Interviewer: The target is the HTH-type transcriptional regulator MalT from Micromonospora: MSDLVRGADERRADEPPKRPAGPERTLDEPLTERELTILRYLQSILSNVEIASELSLSVNTVKTHVRNIYRKLDATRRREAVRRARELRLI

The starting nanobody, numbered sequentially like the target, is: QVQLQESGGGLVQPGGSLTLSCAASGYTDIIHLMGWFRQAPGKENEGVAAIVFRSGRQTYADSVKGRFTISRDNAKDTVYLRMNSLKPEDTAIYYCASLPQDPELGYLFMYWGQGTQVTVSS

A model of the two together, with the target as the first chain:
């Protein structure tokens, strides 16, 4: 059993995706369902405008969710937020 | 579960072309988007291109716009990355990735392939 969580240098091709464990409850403030949905898109190269289009939300609404995601994950940019989310098994 | 298998990598001269394929298998009805990432030695993993299955939206990194084209065969759960005008800086391991559509199935992770090497050198 390996408990080592891979950081920003995780090699994505050599490791099969792990099933979600559902550990959202380990955050001081859990992500909402909408925040989780947007977080899934943050793994892709889609911009906030493109995410808004795909979800039929305004860009400002997406930006607000992204800001909240960053705050809850203690991240300052998308790559860091995705990395932290993976470490916590939220994605 | 979704499993992804890349193919089509290889050695090519600068200015040449390659087409990568990514075949999805398993529980593919949940796939919402697929795309390509790449990692060169000593560099961070970077997104290259993505296609959203429902809308057909294609998105590209600035570094590949105009040279690379992502496409999908709707009858197969397969996406392609046609790479033209290849440059030495395109040398990398290319990974296919997919994002599931239905979070009720517990799939919050992006699924990844094992990678295929693309080498652009004279």
């Amino acid at each position: 059993m390996s408990d080592l969580v891979r950081g920003a240098d995780e090699r994505r091709a050599d490791e099969p995706p792990k099933r979600p464990a559902g550990p959202e409850r380990t955050l001081d403030e859990p992500l909402t369902e909408r925040e989780l949905t947007i977080l899934r898109y943050l793994q892709s190269i889609l911009s906030n405008v493109e995410i808004a289009s795909e979800l039929s939300l305004s860009v400002n609404t997406v930006k607000t969710h992204v800001r909240n995601i960053y705050r809850k994950l203690d991240a300052t940019r998308r790559r860091e937020a995705v990395r932290r989310a993976r470490e916590l098994r939220l994605i | 579960q979704v499993q992804l298998q890349e193919s089509g990598g290889g050695l090519v001269q600068p200015g040449g072309s390659l087409t990568l394929s990514c075949a999805a298998s398993g529980y593919t009805d949940i796939i919402h988007l697929m795309g390509w990432f790449r990692q060169a030695p000593g560099k961070e993993n970077e997104g290259v291109a993505a296609i959203v299955f429902r809308s057909g939206r294609q998105t590209y990194a600035d570094s590949v716009k105009g040279r690379f084209t992502i496409s999908r065969d709707n009858a197969k759960d397969t996406v392609y990355l046609r790479m033209n005008s290849l440059k030495p800086e395109d040398t990398a391991i290319y990974y296919c990735a997919s994002l599931p559509q239905d979070p009720e199935l517990g799939y919050l992770f992006m699924y990844w392939g094992q990678g295929t090497q693309v080498t652009v050198s004279s």

Designer: All structures and binding outcomes here are predicted, not measured.

Interviewer: What does the first step, Val52Trp in the binder's CDR2, do?

Designer: Computed binding goes down. Valine rests against target Leu46 and Glu54, and with tryptophan the model finds no reliable placement for the binder. The ring is probably too bulky.

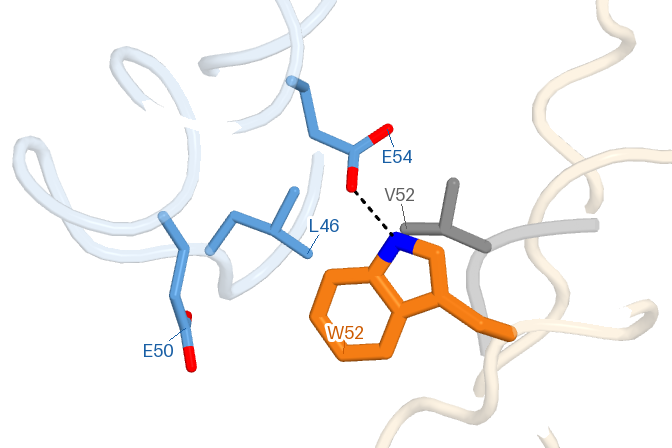
Val52Trp near target Leu46, Glu50 and Glu54, with the old side chain gray, the new orange and target residues blue. Throughout, dashed lines are the polar contacts of just the one model drawn; some don't hold up in repeat predictions, and the text doesn't count them.

Interviewer: And Arg57Glu, in the same loop?

Designer: It is a far poorer predicted binder. Arginine touches target Glu50, hydrogen-bonds to Ser53 and forms a salt bridge with Glu54. Glutamate yields no convincing complex, plausibly because those two acids repel it.

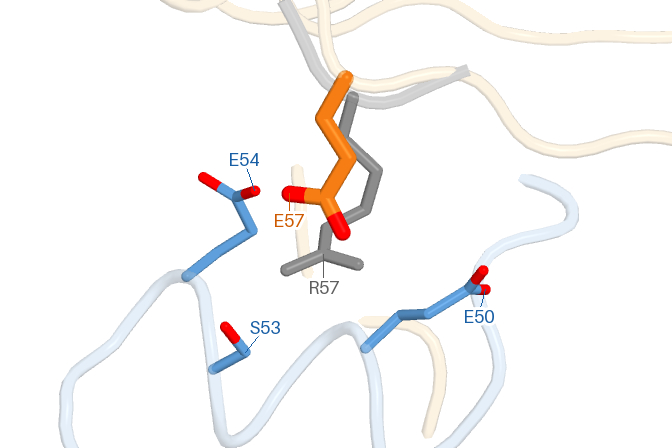
Arg57Glu laid onto the parent's pose, with target Glu50, Ser53 and Glu54.

Interviewer: What about nearby Ser55Gly?

Designer: The calculation disfavors it. Glycine lacks the hydroxyl that hydrogen-bonds to target Glu54 and may also loosen the loop. The binder's position becomes uncertain.

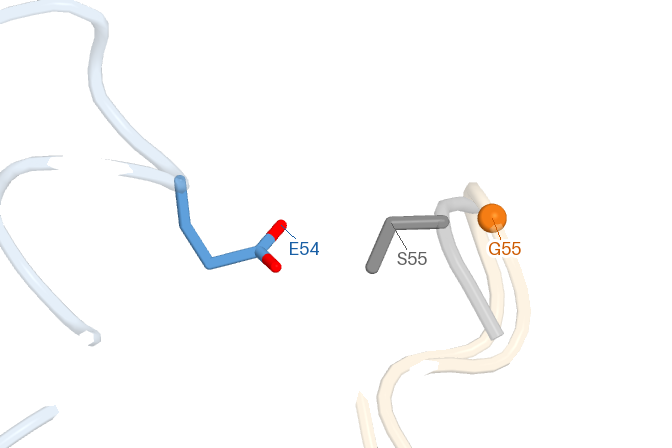
Ser55Gly laid onto the parent's pose, with target Glu54.

Interviewer: How does the CDR2 pair Ala50Asn/Arg57Glu fare?

Designer: Computed binding drops sharply, with no dependable pose. Ala50 only grazes target Ile45 and Leu46 in the parent. Arg57Glu is already very costly alone, so asparagine's effect cannot be separated out.

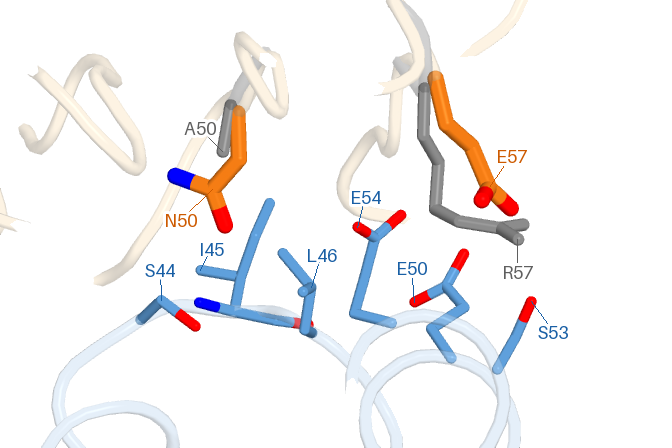
Ala50Asn/Arg57Glu laid onto the parent's pose, near target Ile45, Leu46, Glu50 and Glu54.

Interviewer: What happens with His32Tyr, in CDR1?

Designer: It is less likely to bind, by the model. Histidine lies against target Tyr41 and hydrogen-bonds to it. The larger tyrosine may not fit that arrangement, though its complex is too uncertain to tell.

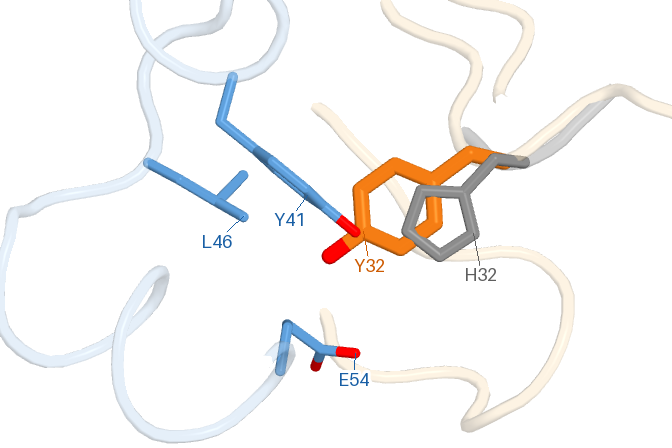
His32Tyr laid onto the parent's pose, with target Tyr41, Leu46 and Glu54.

Interviewer: And Tyr107Ile, in CDR3?

Designer: Computed binding is about level, so the parent stays. Tyrosine brushes target Arg40, whereas isoleucine contacts Arg40 and Tyr41 and adds a backbone hydrogen bond to Arg40. But the binder moves, and its Ser55 and Arg57 lose their bonds to target Glu54, perhaps cancelling the gain.

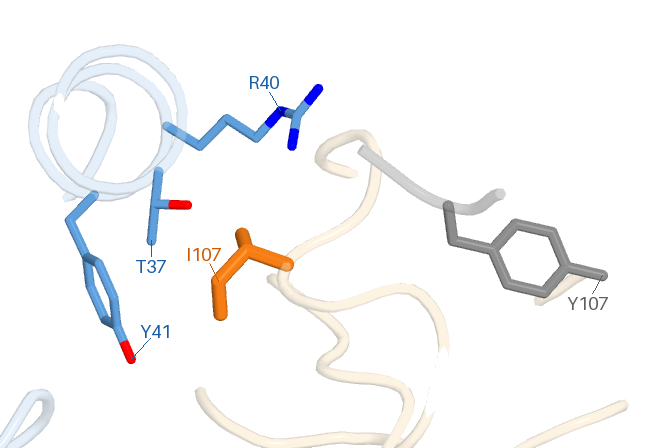
Tyr107Ile with target Thr37, Arg40 and Tyr41, the parent laid onto the new pose.

Interviewer: What does Tyr111Gly do in that loop?

Designer: The calculation is roughly indifferent, and it is not kept. A faint contact with target Pro17 disappears. In the shifted pose, binder Tyr107 and Leu108 gain contacts around target Arg40 and Tyr41, while binder Phe109 leaves target Ile91. The ring at 111 seems dispensable.

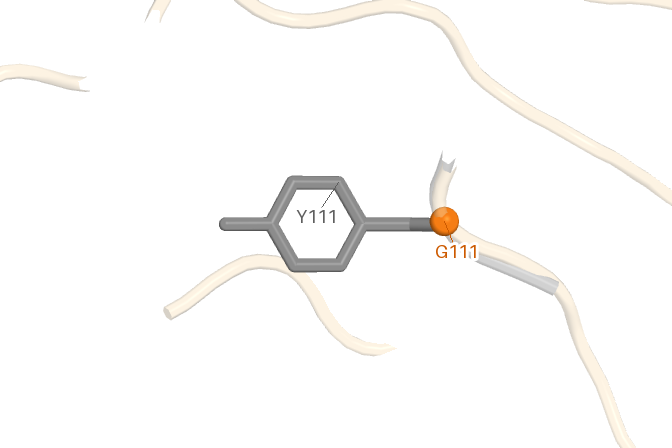
Tyr111Gly, with the parent laid onto the new pose.

Interviewer: Back in CDR2, what about Arg57Lys?

Designer: It is a poorer predicted binder. Lysine keeps the charge, yet no trustworthy pose reproduces arginine's contacts with target Glu50, Ser53 and Glu54. Positive charge alone apparently does not suffice.

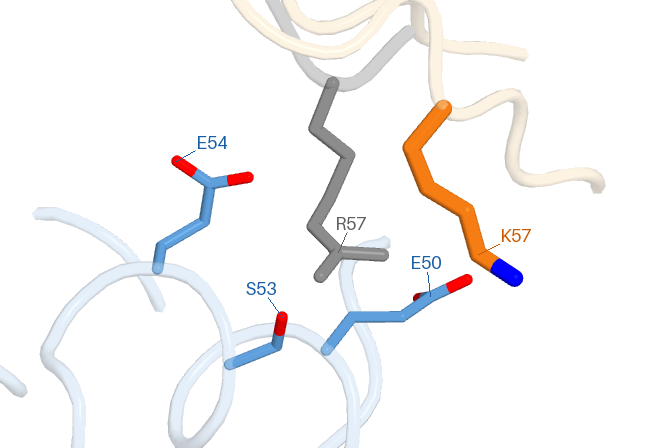
Arg57Lys with target Glu50, Ser53 and Glu54.

Interviewer: And Arg57Thr?

Designer: Computed binding goes up, making this the new parent. The pose adjusts, and threonine still touches target Glu50 but gives up the bonds to Ser53 and Glu54. Those losses don't explain a gain; perhaps a short, neutral side chain simply seats more easily.

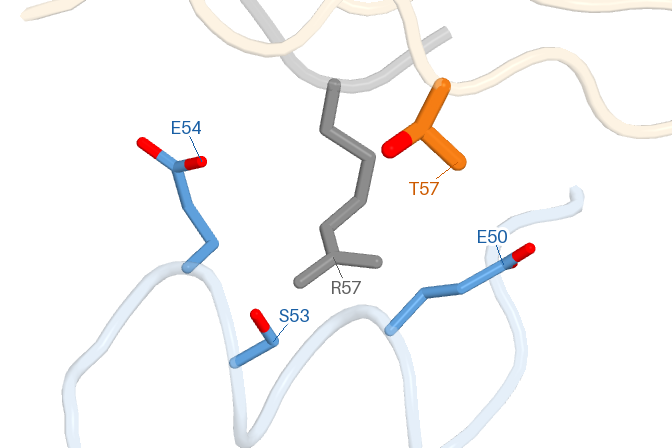
Arg57Thr with target Glu50, Ser53 and Glu54.

Interviewer: What comes of Thr59Phe/Leu108Asp, spanning CDR2 and CDR3?

Designer: The modelled interface deteriorates badly, leaving no credible pose. Thr59 sits against target Ile45 and hydrogen-bonds to Glu50, a bond phenylalanine's side chain cannot make. Leu108 only skims target Ile91 in this parent. Either replacement could be responsible.

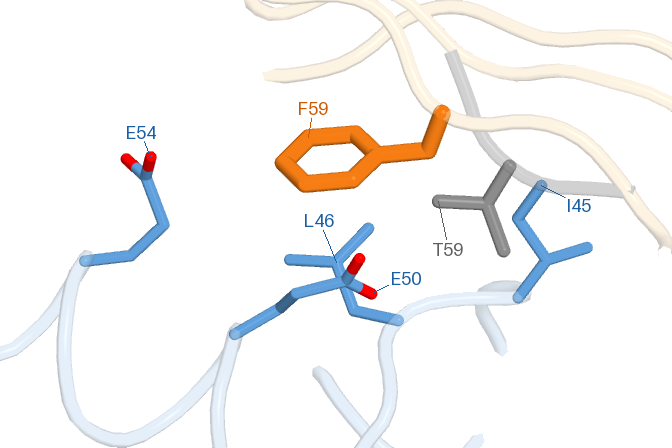
Thr59Phe with target Ile45, Leu46, Glu50 and Glu54.

Interviewer: And Pro100Asp/Tyr111Leu, both in CDR3?

Designer: The pair is disfavored by the calculation. Position 100 loses its backbone hydrogen bond to target Arg40, and binder Leu99 also leaves Arg40 as the pose changes. Leu111 reaches target Arg11 and binder Arg54 pairs with target Glu54, but the new contacts apparently don't compensate.

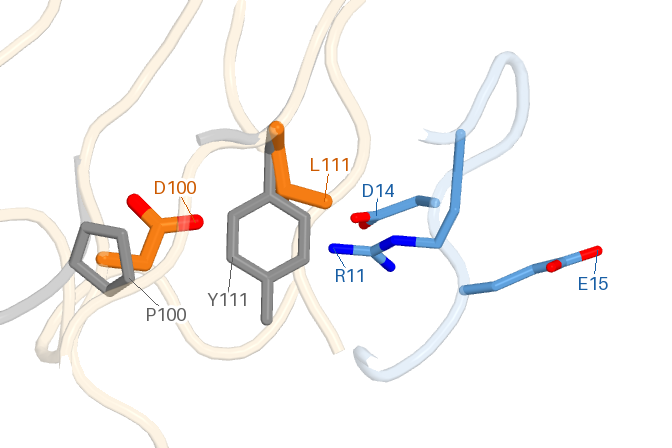
Pro100Asp/Tyr111Leu with target Arg11, Asp14 and Glu15, the parent laid onto the new pose.

Interviewer: How about His32Lys/Phe109Val, in CDR1 and CDR3?

Designer: It is a far better predicted binder, and both replacements carry forward. Lysine lies against target Tyr41 without histidine's hydrogen bond, and valine drops phenylalanine's contact with target Ile91. The binder resettles: its Pro100 loses the bond to target Arg40, while its Tyr107 meets Arg40 and its Leu108 meets Tyr41. That packing may explain the gain, but neither replacement can be credited alone.

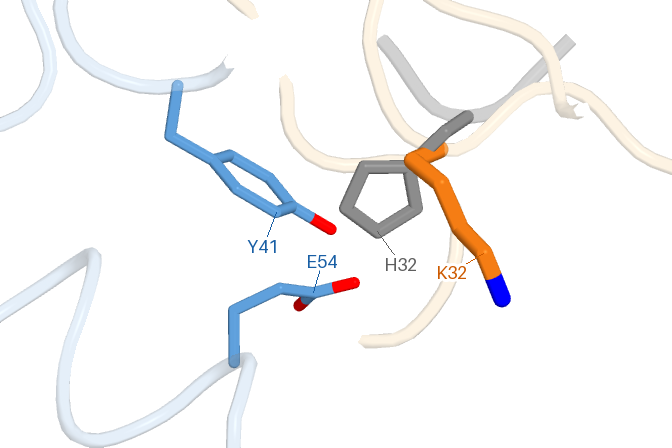
His32Lys with target Tyr41 and Glu54.

Interviewer: What does Gln58Thr do in CDR2?

Designer: Computed binding hardly moves, and the parent stays. Glutamine has no lasting target contact, and threonine only grazes target Glu50 after a pose shift, so little seems to depend on it.

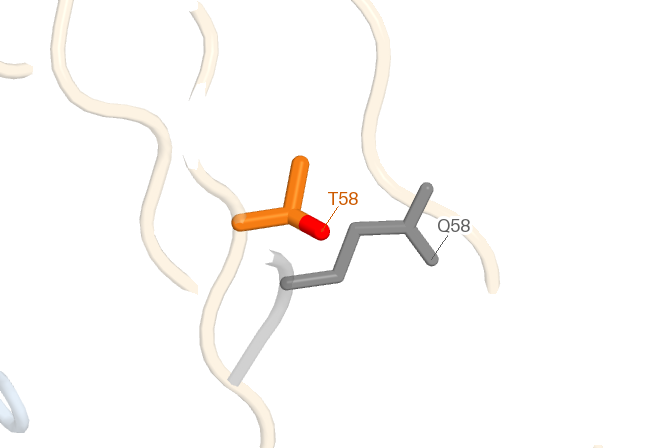
Close-up of Gln58Thr.

Interviewer: And Ser55Thr?

Designer: The modelled interface improves, and this becomes the parent. By now serine has no stable target contact, while threonine lightly touches target Glu54 in an adjusted pose. That explains little, though a branched side chain might steady the loop where glycine would loosen it.

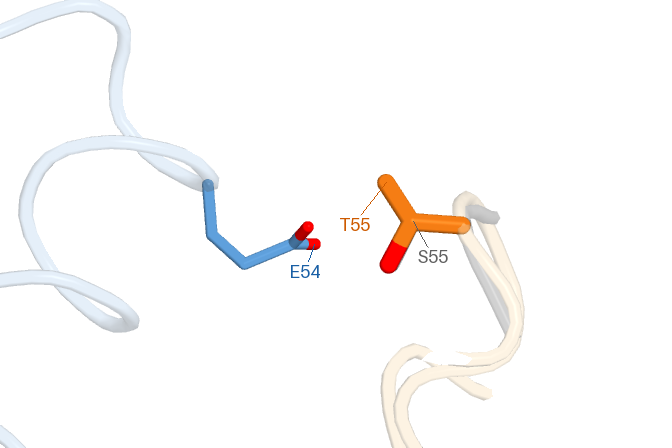
Ser55Thr with target Glu54.

Interviewer: What about Lys32Ile, in CDR1?

Designer: Computed binding falls steeply. Isoleucine still touches target Tyr41, but the binder shifts, separating its Leu33 from Tyr41 and its Val52 from target Glu54, and breaking its Arg54 hydrogen bond to target Ser53. Lysine's reach or charge may help hold both loops in place.

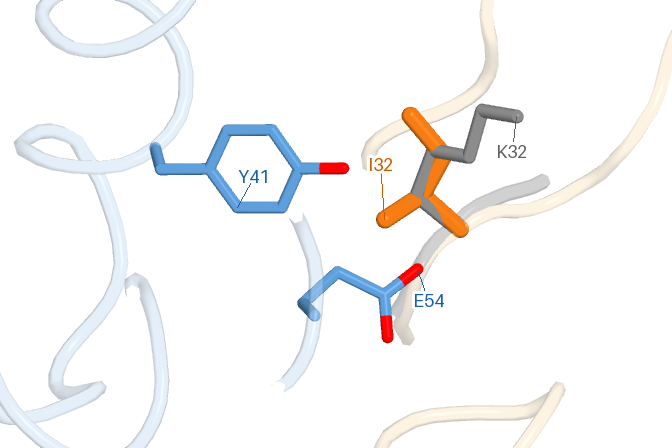
Lys32Ile with target Tyr41 and Glu54, the parent laid onto the new pose.

Interviewer: And next door, Leu33Pro?

Designer: It is much less likely to bind, by the model, and no clear pose emerges. Leucine nestles among target Tyr41, Ser44 and Leu46. Proline probably removes that packing and distorts the backbone.

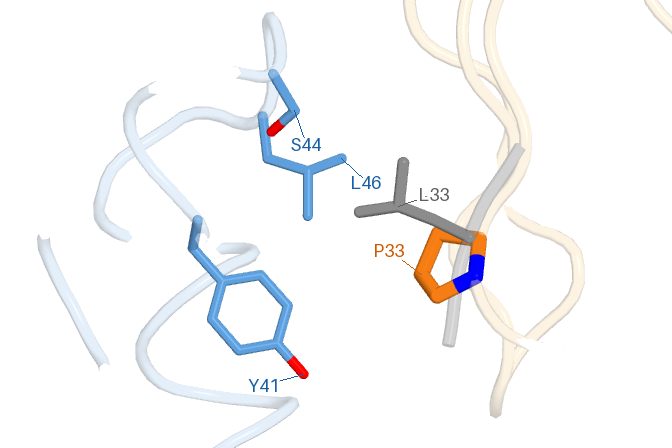
Leu33Pro laid onto the parent's pose, with target Tyr41, Ser44 and Leu46.

Interviewer: How does Ile30Leu, also in CDR1, turn out?

Designer: The calculation favors it, and it joins the parent. Neither side chain steadily touches the target. Binder Asn45 loses a backbone hydrogen bond to target Arg79, and binder Thr59 loses packing against target Glu50, so the contacts don't explain this step.

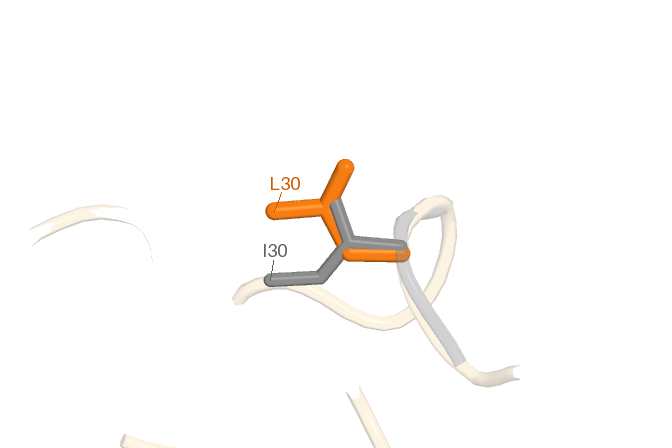
Close-up of Ile30Leu.

Interviewer: What about Ala50Leu/Leu108Glu, in CDR2 and CDR3?

Designer: It is a much poorer predicted binder. Leu50 presses on target Ser44, Ile45 and Leu46, where alanine made scant contact, and Glu108 retains the contacts with target Arg40 and Tyr41. However, the binder moves and its Thr57 leaves target Glu50. Crowding at 50 or a partly buried charge at 108 could be the cause.

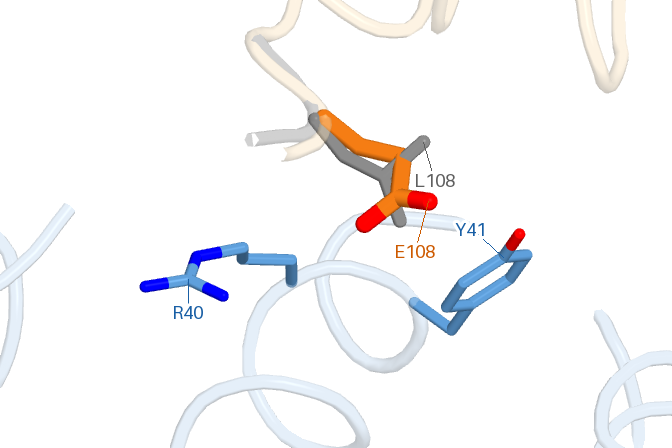
Leu108Glu with target Arg40 and Tyr41, the parent laid onto the new pose.

Interviewer: And Arg54Asn/Met110Leu, in the same two loops?

Designer: The modelled interface deteriorates greatly. Arginine hydrogen-bonds to target Ser53 and forms a salt bridge with Glu54, whereas asparagine scarcely reaches Glu54. Leucine preserves methionine's contact with target Gln43, and the shifted binder regains contacts with target Arg79 and Glu50. Losing arginine seems the likelier cause, though it is not isolated.

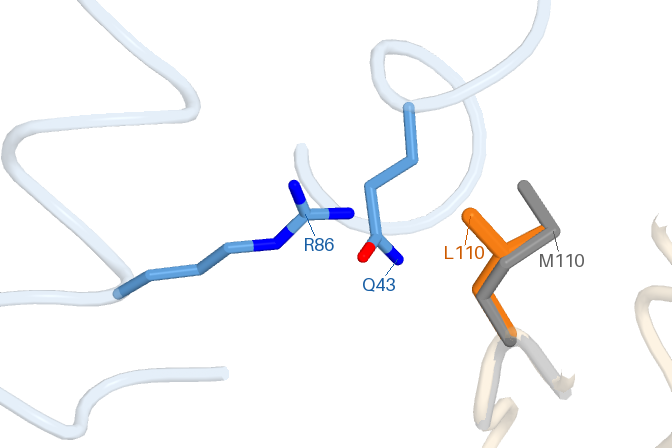
Met110Leu with target Gln43 and Arg86, the parent laid onto the new pose.

Interviewer: Which design comes out best overall?

Designer: Ile30Leu/His32Lys/Ser55Thr/Arg57Thr/Phe109Val, a far better predicted binder than the start, with a confidently modelled interface: QVQLQESGGGLVQPGGSLTLSCAASGYTDLIKLMGWFRQAPGKENEGVAAIVFRTGTQTYADSVKGRFTISRDNAKDTVYLRMNSLKPEDTAIYYCASLPQDPELGYLVMYWGQGTQVTVSS

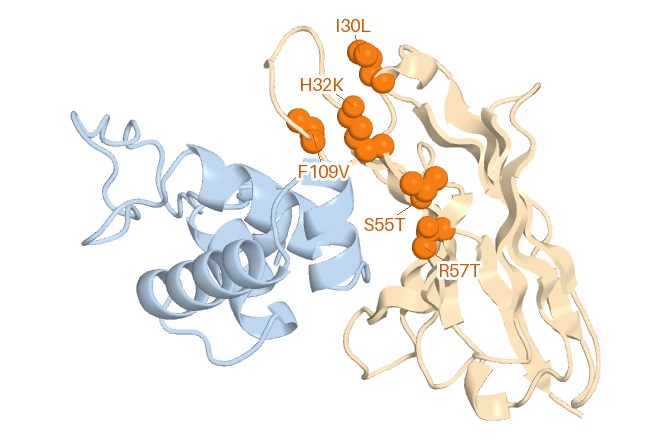
The final complex, target pale blue and binder pale orange, with side chains that differ from the start as orange spheres.

Interviewer: So what does this target want from a binder?

Designer: The predictions favor packing around target Arg40, Tyr41 and Leu46, supplied by the binder's long Lys32, aliphatic Leu33, Val52, Leu99 and Leu108, and aromatic Tyr107. Along target Glu50, Ser53 and Glu54, they favor a binder with arginine at 54 for the salt bridge and small, polar threonines at 55, 57 and 59. Binder Met110 also covers target Gln43, and the binder's framework Glu44 pairs with target Arg79. Leucine is preferred to isoleucine at binder position 30, for no evident reason.

In the binder, the predictions disfavor tyrosine or isoleucine at 32, proline at 33, tryptophan at 52, glycine at 55, and lysine or especially glutamate at 57. Larger residues at 50 or 59, acids at 100 or 108, and losing Arg54 also look unfavorable, though that evidence comes only from paired replacements.